Engineer: The target is ribonuclease HII from Alphaproteobacteria, with this sequence: MALTLRLEEALWARGFTRVAGVDEVGRGPLAGPVVAAAVILTREAIPDGLNDSKKLSAKRRDHLEPLLRQSALIGLGVASVEEIDDINILQASLLAMRRAVADLSIEPDHLLIDGNRLPTGLPCPATPVVGGDGVSPSIAAASIVAKNWRDNVMKEAAVRFPGYGWETNAGYPTKCHKSALRDLGVTPLHRRSFAPVRDILWQEKNSSD

The starting design is a 72-residue minibinder: RLKELFEEMREILKEPDFEYASIMFTIGKAEYAWLLRELIEREGGSDSKAVKEAKREFRKLRKEYEKKRAER

Predicted structure:
Amino acid sequence: MALTLRLEEALWARGFTRVAGVDEVGRGPLAGPVVAAAVILTREAIPDGLNDSKKLSAKRRDHLEPLLRQSALIGLGVASVEEIDDINILQASLLAMRRAVADLSIEPDHLLIDGNRLPTGLPCPATPVVGGDGVSPSIAAASIVAKNWRDNVMKEAAVRFPGYGWETNAGYPTKCHKSALRDLGVTPLHRRSFAPVRDILWQEKNSSD
Amino acid sequence: RLKELFEEMREILKEPDFEYASIMFTIGKAEYAWLLRELIEREGGSDSKAVKEAKREFRKLRKEYEKKRAER
Repeated sequence: MALTLRLEEALWARGFTRVAGVDEVGRGPLAGPVVAAAVILTREAIPDGLNDSKKLSAKRRDHLEPLLRQSALIGLGVASVEEIDDINILQASLLAMRRAVADLSIEPDHLLIDGNRLPTGLPCPATPVVGGDGVSPSIAAASIVAKNWRDNVMKEAAVRFPGYGWETNAGYPTKCHKSALRDLGVTPLHRRSFAPVRDILWQEKNSSD
Repeated sequence: RLKELFEEMREILKEPDFEYASIMFTIGKAEYAWLLRELIEREGGSDSKAVKEAKREFRKLRKEYEKKRAER
């Protein structure tokens, strides 16, 4: 998979100088927040391996993340489990992205946003890029930052709520996680509005007799 | 349990490593939402003195956290 600066270069040629890539992670898990990042790359200091089209391992992401922190501007946005349950996962993802953009230390002048939907309340023009983490290095960088941060949340959450396998599955609905839900029950980090969690809560209520 | 959680969250806000503090505060917010729901059910509604006090304490923590985030 080859990432190119084609989209970034087209925007730079039009006079945009603060182009941010935006991506979110964590729509699919049964537990934990949805997290987004916004990243403005430094044109002459884009880390090696980010421009390679290769699938990134956790080790590779761990290597790239500090390089991005040295060479890029990063904003981070989080939508909580409570917010996911209140406004649904799509709207929570859009909220996290808006928060990530607002968290940048410098206001961007154009956004490249993964997916086919744009959040409201953005400070500048935005372009949706379907499959953007496979096309744009700016979006790929955002994906790395968001995933590393969210994975760290789930590892720390696993210390507080052991037995769900979150240290490796990051809250995704693996066999281990689903078995733990049945055996240990629902935690504060579980998304109560998601069907597997909601169904267990309903069954526990109705089987108490 | 809310009292214990608030004390833990106050200690989190003293952490100089903001990235760690933000991770731990995210977890604490989820626990707060869970415990608050239980308190509301136990008190028979959200108008109870105990529920209002818990919300007030959390608002103070959230404000302090956002101030710390803005200063990083």

Analyst: All structures and binding effects here are predictions from computer-generated interfaces, not measurements.

Engineer: Binder I23, in helix 2, packs against the target's W149, N152, V153 and E156. True or false: I23F makes the design a weaker binder.

Analyst: True, it is predicted to be much weaker. The candidate has no reliable bound pose, so its contacts are unknown. Phenylalanine is still hydrophobic, but its broad ring may not fit where isoleucine sits against this target helix.

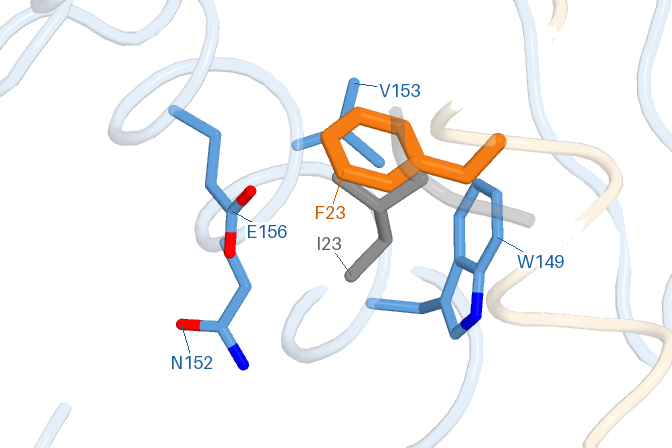
I23F beside target W149, N152, V153 and E156, with the old side chain gray, the new one orange and target residues blue. Dashes in these pictures mark polar contacts in a single prediction; some don't hold up in repeat predictions, and the text doesn't count them.

Engineer: The binder's R69, in helix 3, forms a salt bridge with target D103. Should R69K be avoided?

Analyst: Yes, predicted binding drops sharply, and the binder's placement becomes uncertain. Lysine keeps the positive charge, so the bridge may depend on arginine's longer reach or its ability to donate several hydrogen bonds.

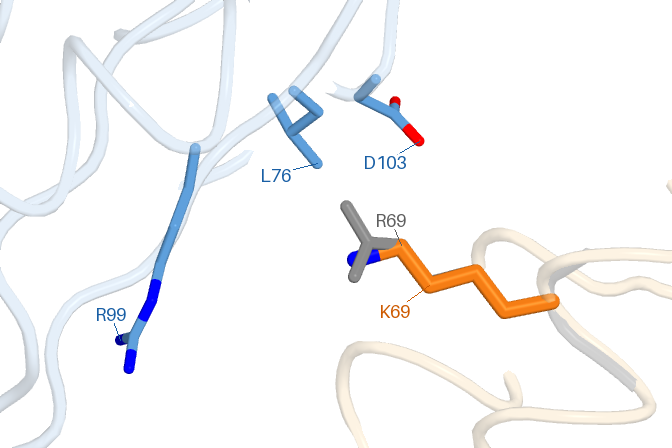
R69K laid onto the earlier design's pose, near target L76, R99 and D103.

Engineer: Back to binder I23 and its patch around target W149 and V153. Is binding diminished in the I23L variant?

Analyst: Yes, greatly diminished in the prediction, with no dependable pose. Leucine is the same size as isoleucine but branches one carbon farther from the backbone, which suggests that shape matters here as well as bulk.

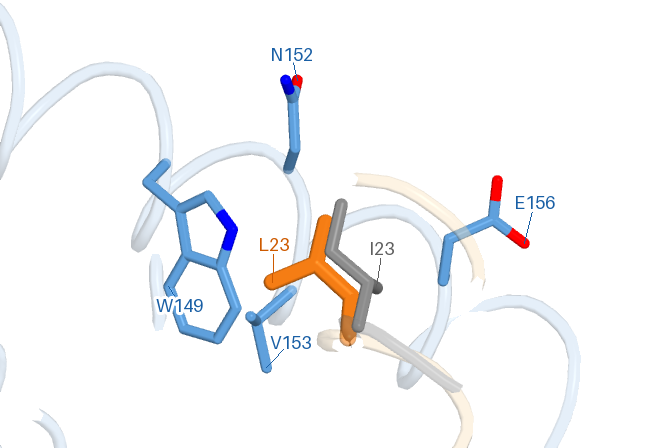
I23L laid onto the earlier design's pose, with target W149, N152, V153 and E156.

Engineer: Binder E31, in helix 2, rests against target R160, F161 and P188 and makes a salt bridge with R160. Give a verdict on E31V: tighter, looser or the same binding?

Analyst: Looser, as modelled, and the complex cannot be placed with confidence. Valine might seem to suit a phenylalanine and a proline, but it is shorter than glutamate and uncharged. It probably gives up both the bridge and some packing.

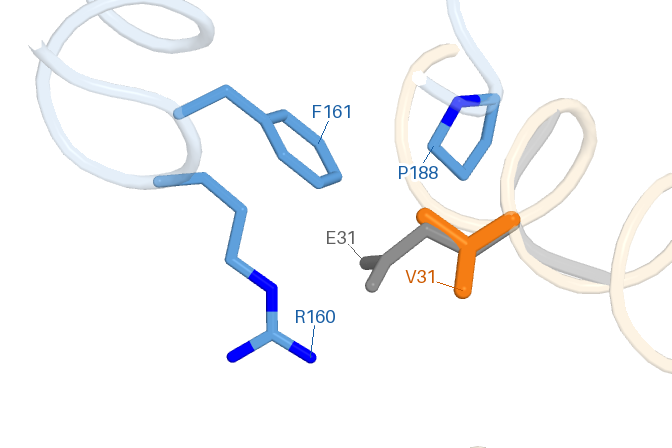
E31V laid onto the earlier design's pose, with target R160, F161 and P188.

Engineer: Binder K29 is also in helix 2, but has no consistent contact with the target. Is the K29E variant worth synthesizing if my goal is tighter binding?

Analyst: Yes, likely worth it, since predicted binding improves greatly. E29 has no consistent contact either, so the contacts don't explain the gain. Reversing the charge might change the binder's own stability or its long-range electrostatics, but that is conjecture. The K29E design becomes the baseline.

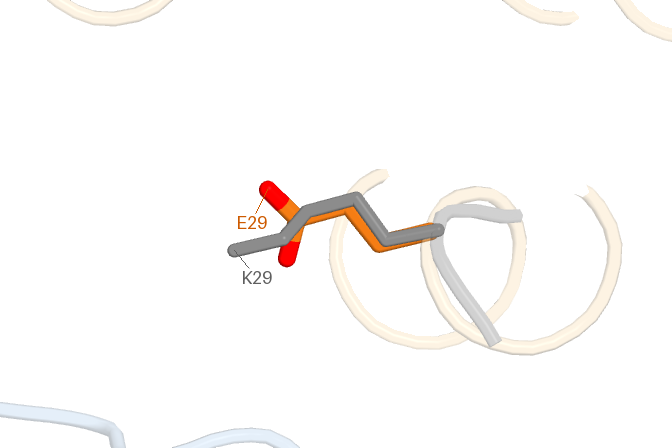
Close-up of K29E, with no target residue near enough to be drawn.

Engineer: R72, at the binder's flexible C-terminal end, also forms a salt bridge with target D103. True or false: adding R72I to the baseline weakens binding.

Analyst: True, the computed loss is large. I72 makes no lasting contact with the target. A hydrocarbon side chain cannot pair with aspartate, so the lost bridge is the likely cause. Even a terminal residue can apparently serve as an anchor.

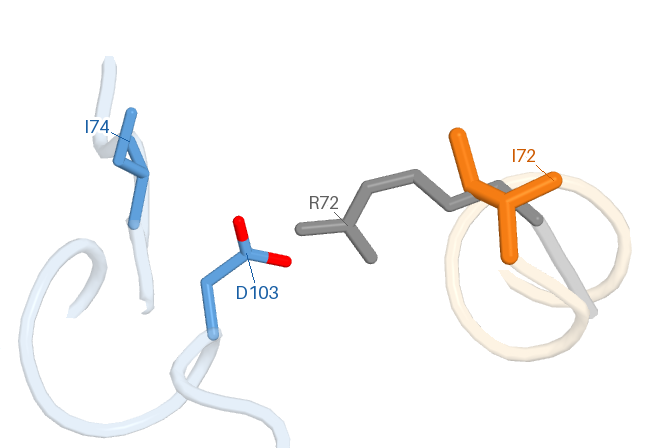
R72I with target I74 and D103.

Engineer: Binder R37, in helix 2, packs against target R192, which puts two positive charges close together. Should R37E be avoided?

Analyst: Yes, binding is expected to fall steeply. On paper, glutamate turns repulsion into attraction, but E37 forms no bridge and keeps no regular target contact. Arginines can lie against each other despite their charge, and that packing may be worth more than the repulsion costs.

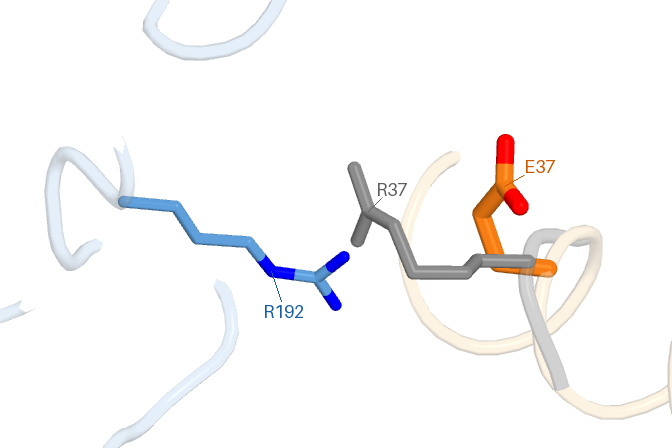
R37E with target R192.

Engineer: Binder A30, in the middle of helix 2, touches P188 and L189 in a target loop. Is binding diminished in the A30G variant?

Analyst: Yes, the prediction has it heavily diminished, without a settled binding position. Glycine removes the methyl group that meets the loop and also tends to destabilize helices. Either effect could be responsible.

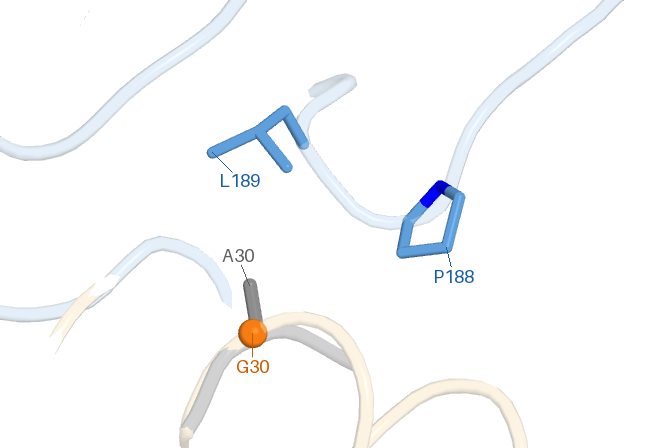
A30G laid onto the earlier design's pose, with target P188 and L189.

Engineer: One helical turn along, binder W34 lies against V186, T187 and P188 of the same target loop. What is the verdict on W34S: tighter, looser or the same?

Analyst: Far looser, by prediction, and no trustworthy pose emerges. Tryptophan offers a wide, flat surface that suits packing against proline and its neighbors. Small, polar serine presumably leaves most of that patch uncovered.

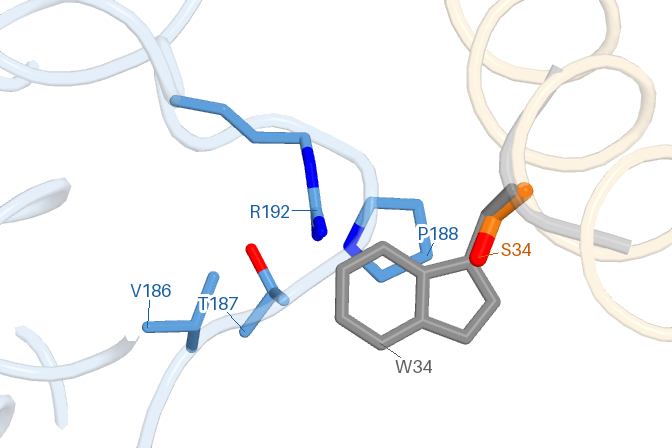
W34S with target V186, T187, P188 and R192.

Engineer: W34V puts a nonpolar side chain at that binder position, where tryptophan covers target V186 through P188. Is it worth synthesizing for tighter binding?

Analyst: No, it is predicted to bind much worse, again with an uncertain pose. Taken with serine, this suggests that hydrophobicity alone is insufficient and that the loop needs the size or flat face of the ring.

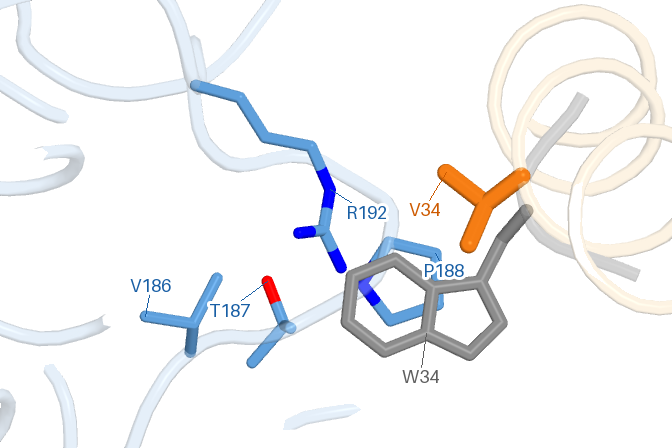
W34V with target V186, T187, P188 and R192.

Engineer: Threonine branches at the same carbon as binder I23, which contacts target W149, N152, V153 and E156. True or false: I23T makes a weaker binder.

Analyst: True, far weaker as computed, with no clear docking arrangement. Threonine is shorter and brings a hydroxyl to a partly hydrophobic patch. With phenylalanine and leucine also faring poorly, the site seems to need isoleucine's length, branching and nonpolar character together.

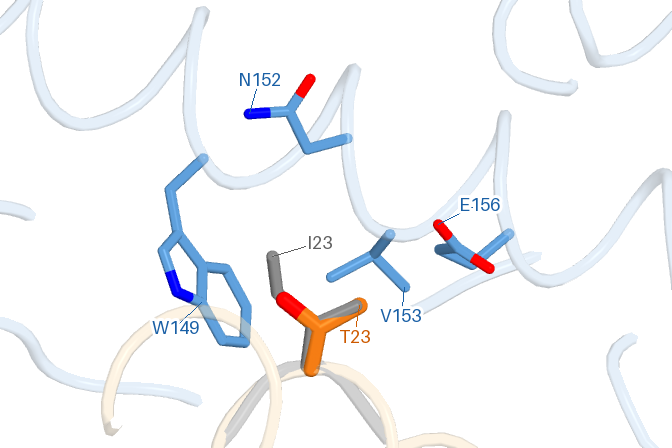
I23T laid onto the earlier design's pose, with target W149, N152, V153 and E156.

Engineer: R37G removes the binder side chain that leans on target R192, along with its like charge. Should it be avoided?

Analyst: Yes, modelled binding drops a long way, and the pose is left unresolved. Glycine may weaken the helix, but glutamate loses heavily too. The simplest reading of both is that arginine's packing against R192 is useful.

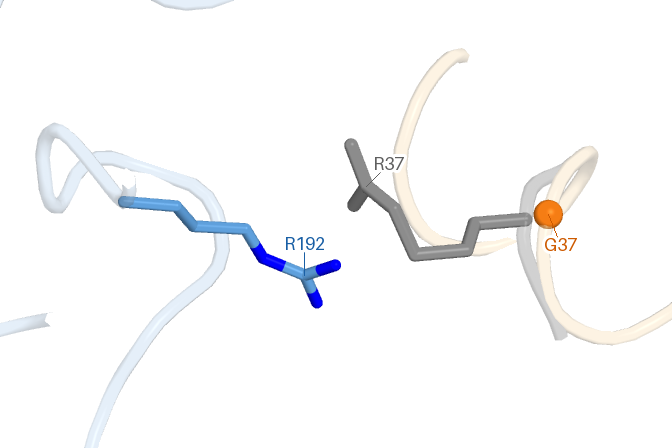
R37G with target R192.

Engineer: Binder E8, in helix 1, forms a salt bridge with target R160, as binder E31 does. Is binding diminished in the E8D variant?

Analyst: Yes, it is predicted to be severely diminished. D8 only grazes R160. Elsewhere, binder T26 gains a contact with target P33, which evidently doesn't compensate. Aspartate has the same charge but is one methylene shorter, probably too short to hold the bridge.

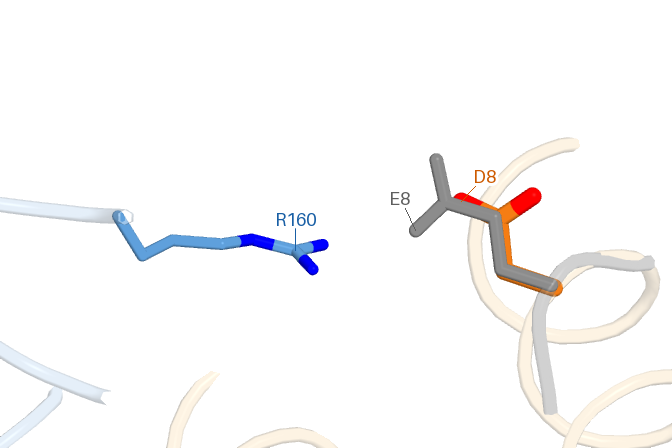
E8D with target R160.

Engineer: Nearby in helix 1, binder L5 just brushes target R160. For L5Q, is binding tighter, looser or the same?

Analyst: About the same, according to the prediction. Q5 touches R160 just as lightly. The position seems peripheral enough to accept either a nonpolar or a polar side chain. The baseline keeps L5 and still carries only K29E.

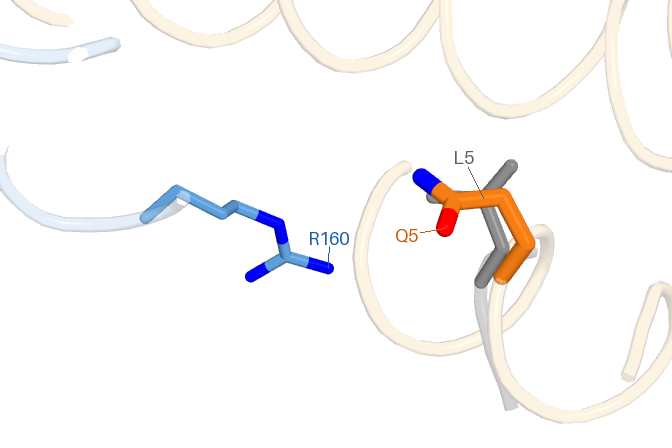
L5Q with target R160.

Engineer: With K29E in place, binder I23 still sits against target W149, N152, V153 and E156. Is I23F worth synthesizing in this background?

Analyst: No, it is expected to bind much worse than the baseline, and its pose remains doubtful. Whatever K29E contributes, it apparently does not make room for the ring.

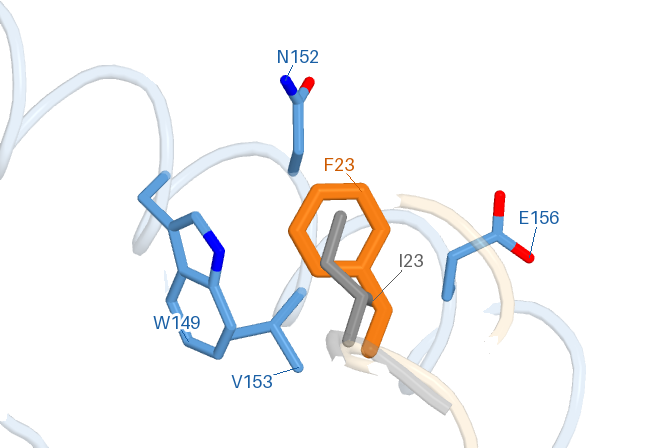
I23F with target W149, N152, V153 and E156.

Engineer: Binder E19, early in helix 2, forms a salt bridge with the target's R69 and lies close to the like-charged target E65. True or false: E19R makes a weaker binder.

Analyst: False, it is predicted to become a stronger one. The relationships swap: R19 bridges to target E65 and now has the target's R69 as its like-charged neighbor. Each version has one attraction and one repulsion, so counting charges doesn't explain the gain. Arginine's reach may allow a better-placed bridge. The baseline is now K29E+E19R.

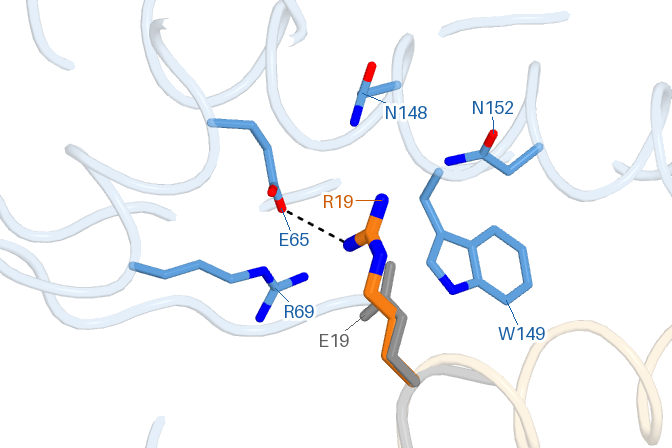
E19R with target E65, R69, N148, W149 and N152.

Engineer: Binder E15, in the loop between helices 1 and 2, has no persistent contact with the target. Should E15N be avoided?

Analyst: Not necessarily; it is predicted to be roughly neutral. N15 doesn't engage the target either, and losing the charge seems to matter little here. With nothing gained, the baseline retains E15.

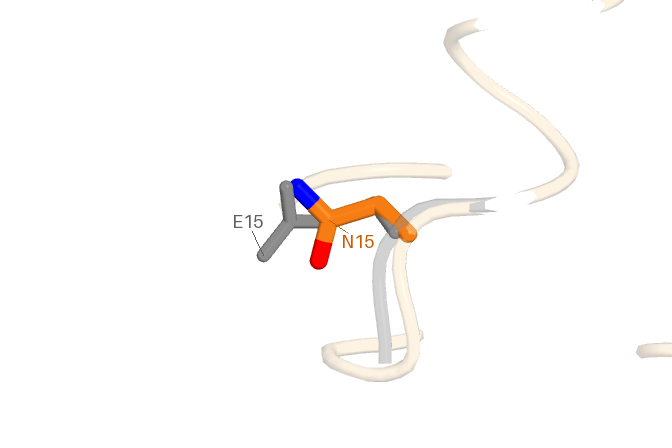
Close-up of E15N, with no target residue within drawing range.

Engineer: Binder I23 packs on target W149, N152, V153 and E156, one turn from the new R19. Is binding diminished when I23F is added to K29E+E19R?

Analyst: Yes, greatly diminished in the model, and once more no credible pose appears. Phenylalanine loses in every background tried, which points to a local mismatch in shape. The baseline keeps I23.

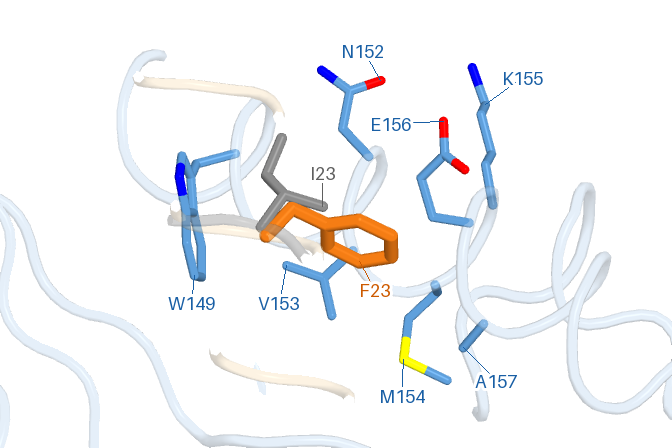
I23F laid onto the earlier design's pose, with target W149 and N152 through A157.

Engineer: Which design comes out best overall?

Analyst: K29E+E19R, which has a confidently modelled interface and is predicted to bind far better than the starting design. Its sequence is: RLKELFEEMREILKEPDFRYASIMFTIGEAEYAWLLRELIEREGGSDSKAVKEAKREFRKLRKEYEKKRAER

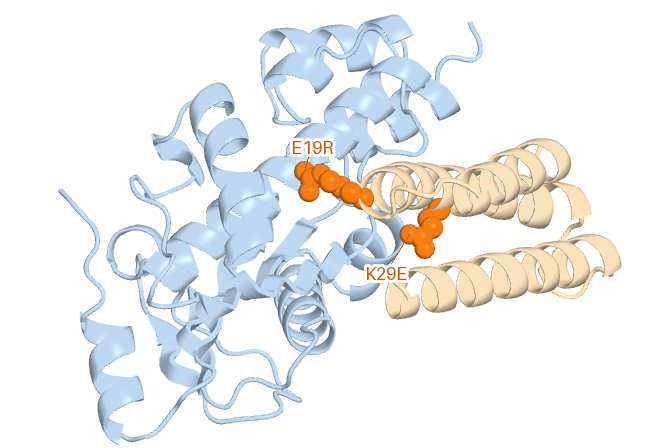
The whole final complex, with the target pale blue, the binder pale orange and the side chains that differ from the start as orange spheres.

Engineer: What does this target want from a binder?

Analyst: The predictions favor a closely fitted helix 2. Binder I23 meets the target helix at W149, N152, V153 and E156, and needs isoleucine's particular shape. Against the target loop from V186 to L189, the preference is for alanine at binder position 30 and a broad tryptophan ring at 34. Binder M24, T26, I27 and A33 add packing, and S22 hydrogen-bonds to target W149, though no substitution tests those positions.

Around that core, the predictions favor long charged side chains. Binder E8 and E31 pair with target R160. Binder R69 and R72 pair with target D103, and R72 also hydrogen-bonds to its backbone. Arginine is preferred at binder position 19, where it reaches target E65, and at 37, where it packs on target R192 despite the shared charge. Glutamate is favored over lysine at binder position 29 for reasons the contacts don't reveal, while positions 5 and 15 tolerate the polar replacements tried.

The changes to avoid, on these predictions, are reshaping I23, shrinking A30 or W34, replacing R37 just to relieve repulsion, and shortening or neutralizing the side chains that bridge to target R160 and D103. Even substitutions as conservative as I23L, E8D and R69K carry large predicted losses.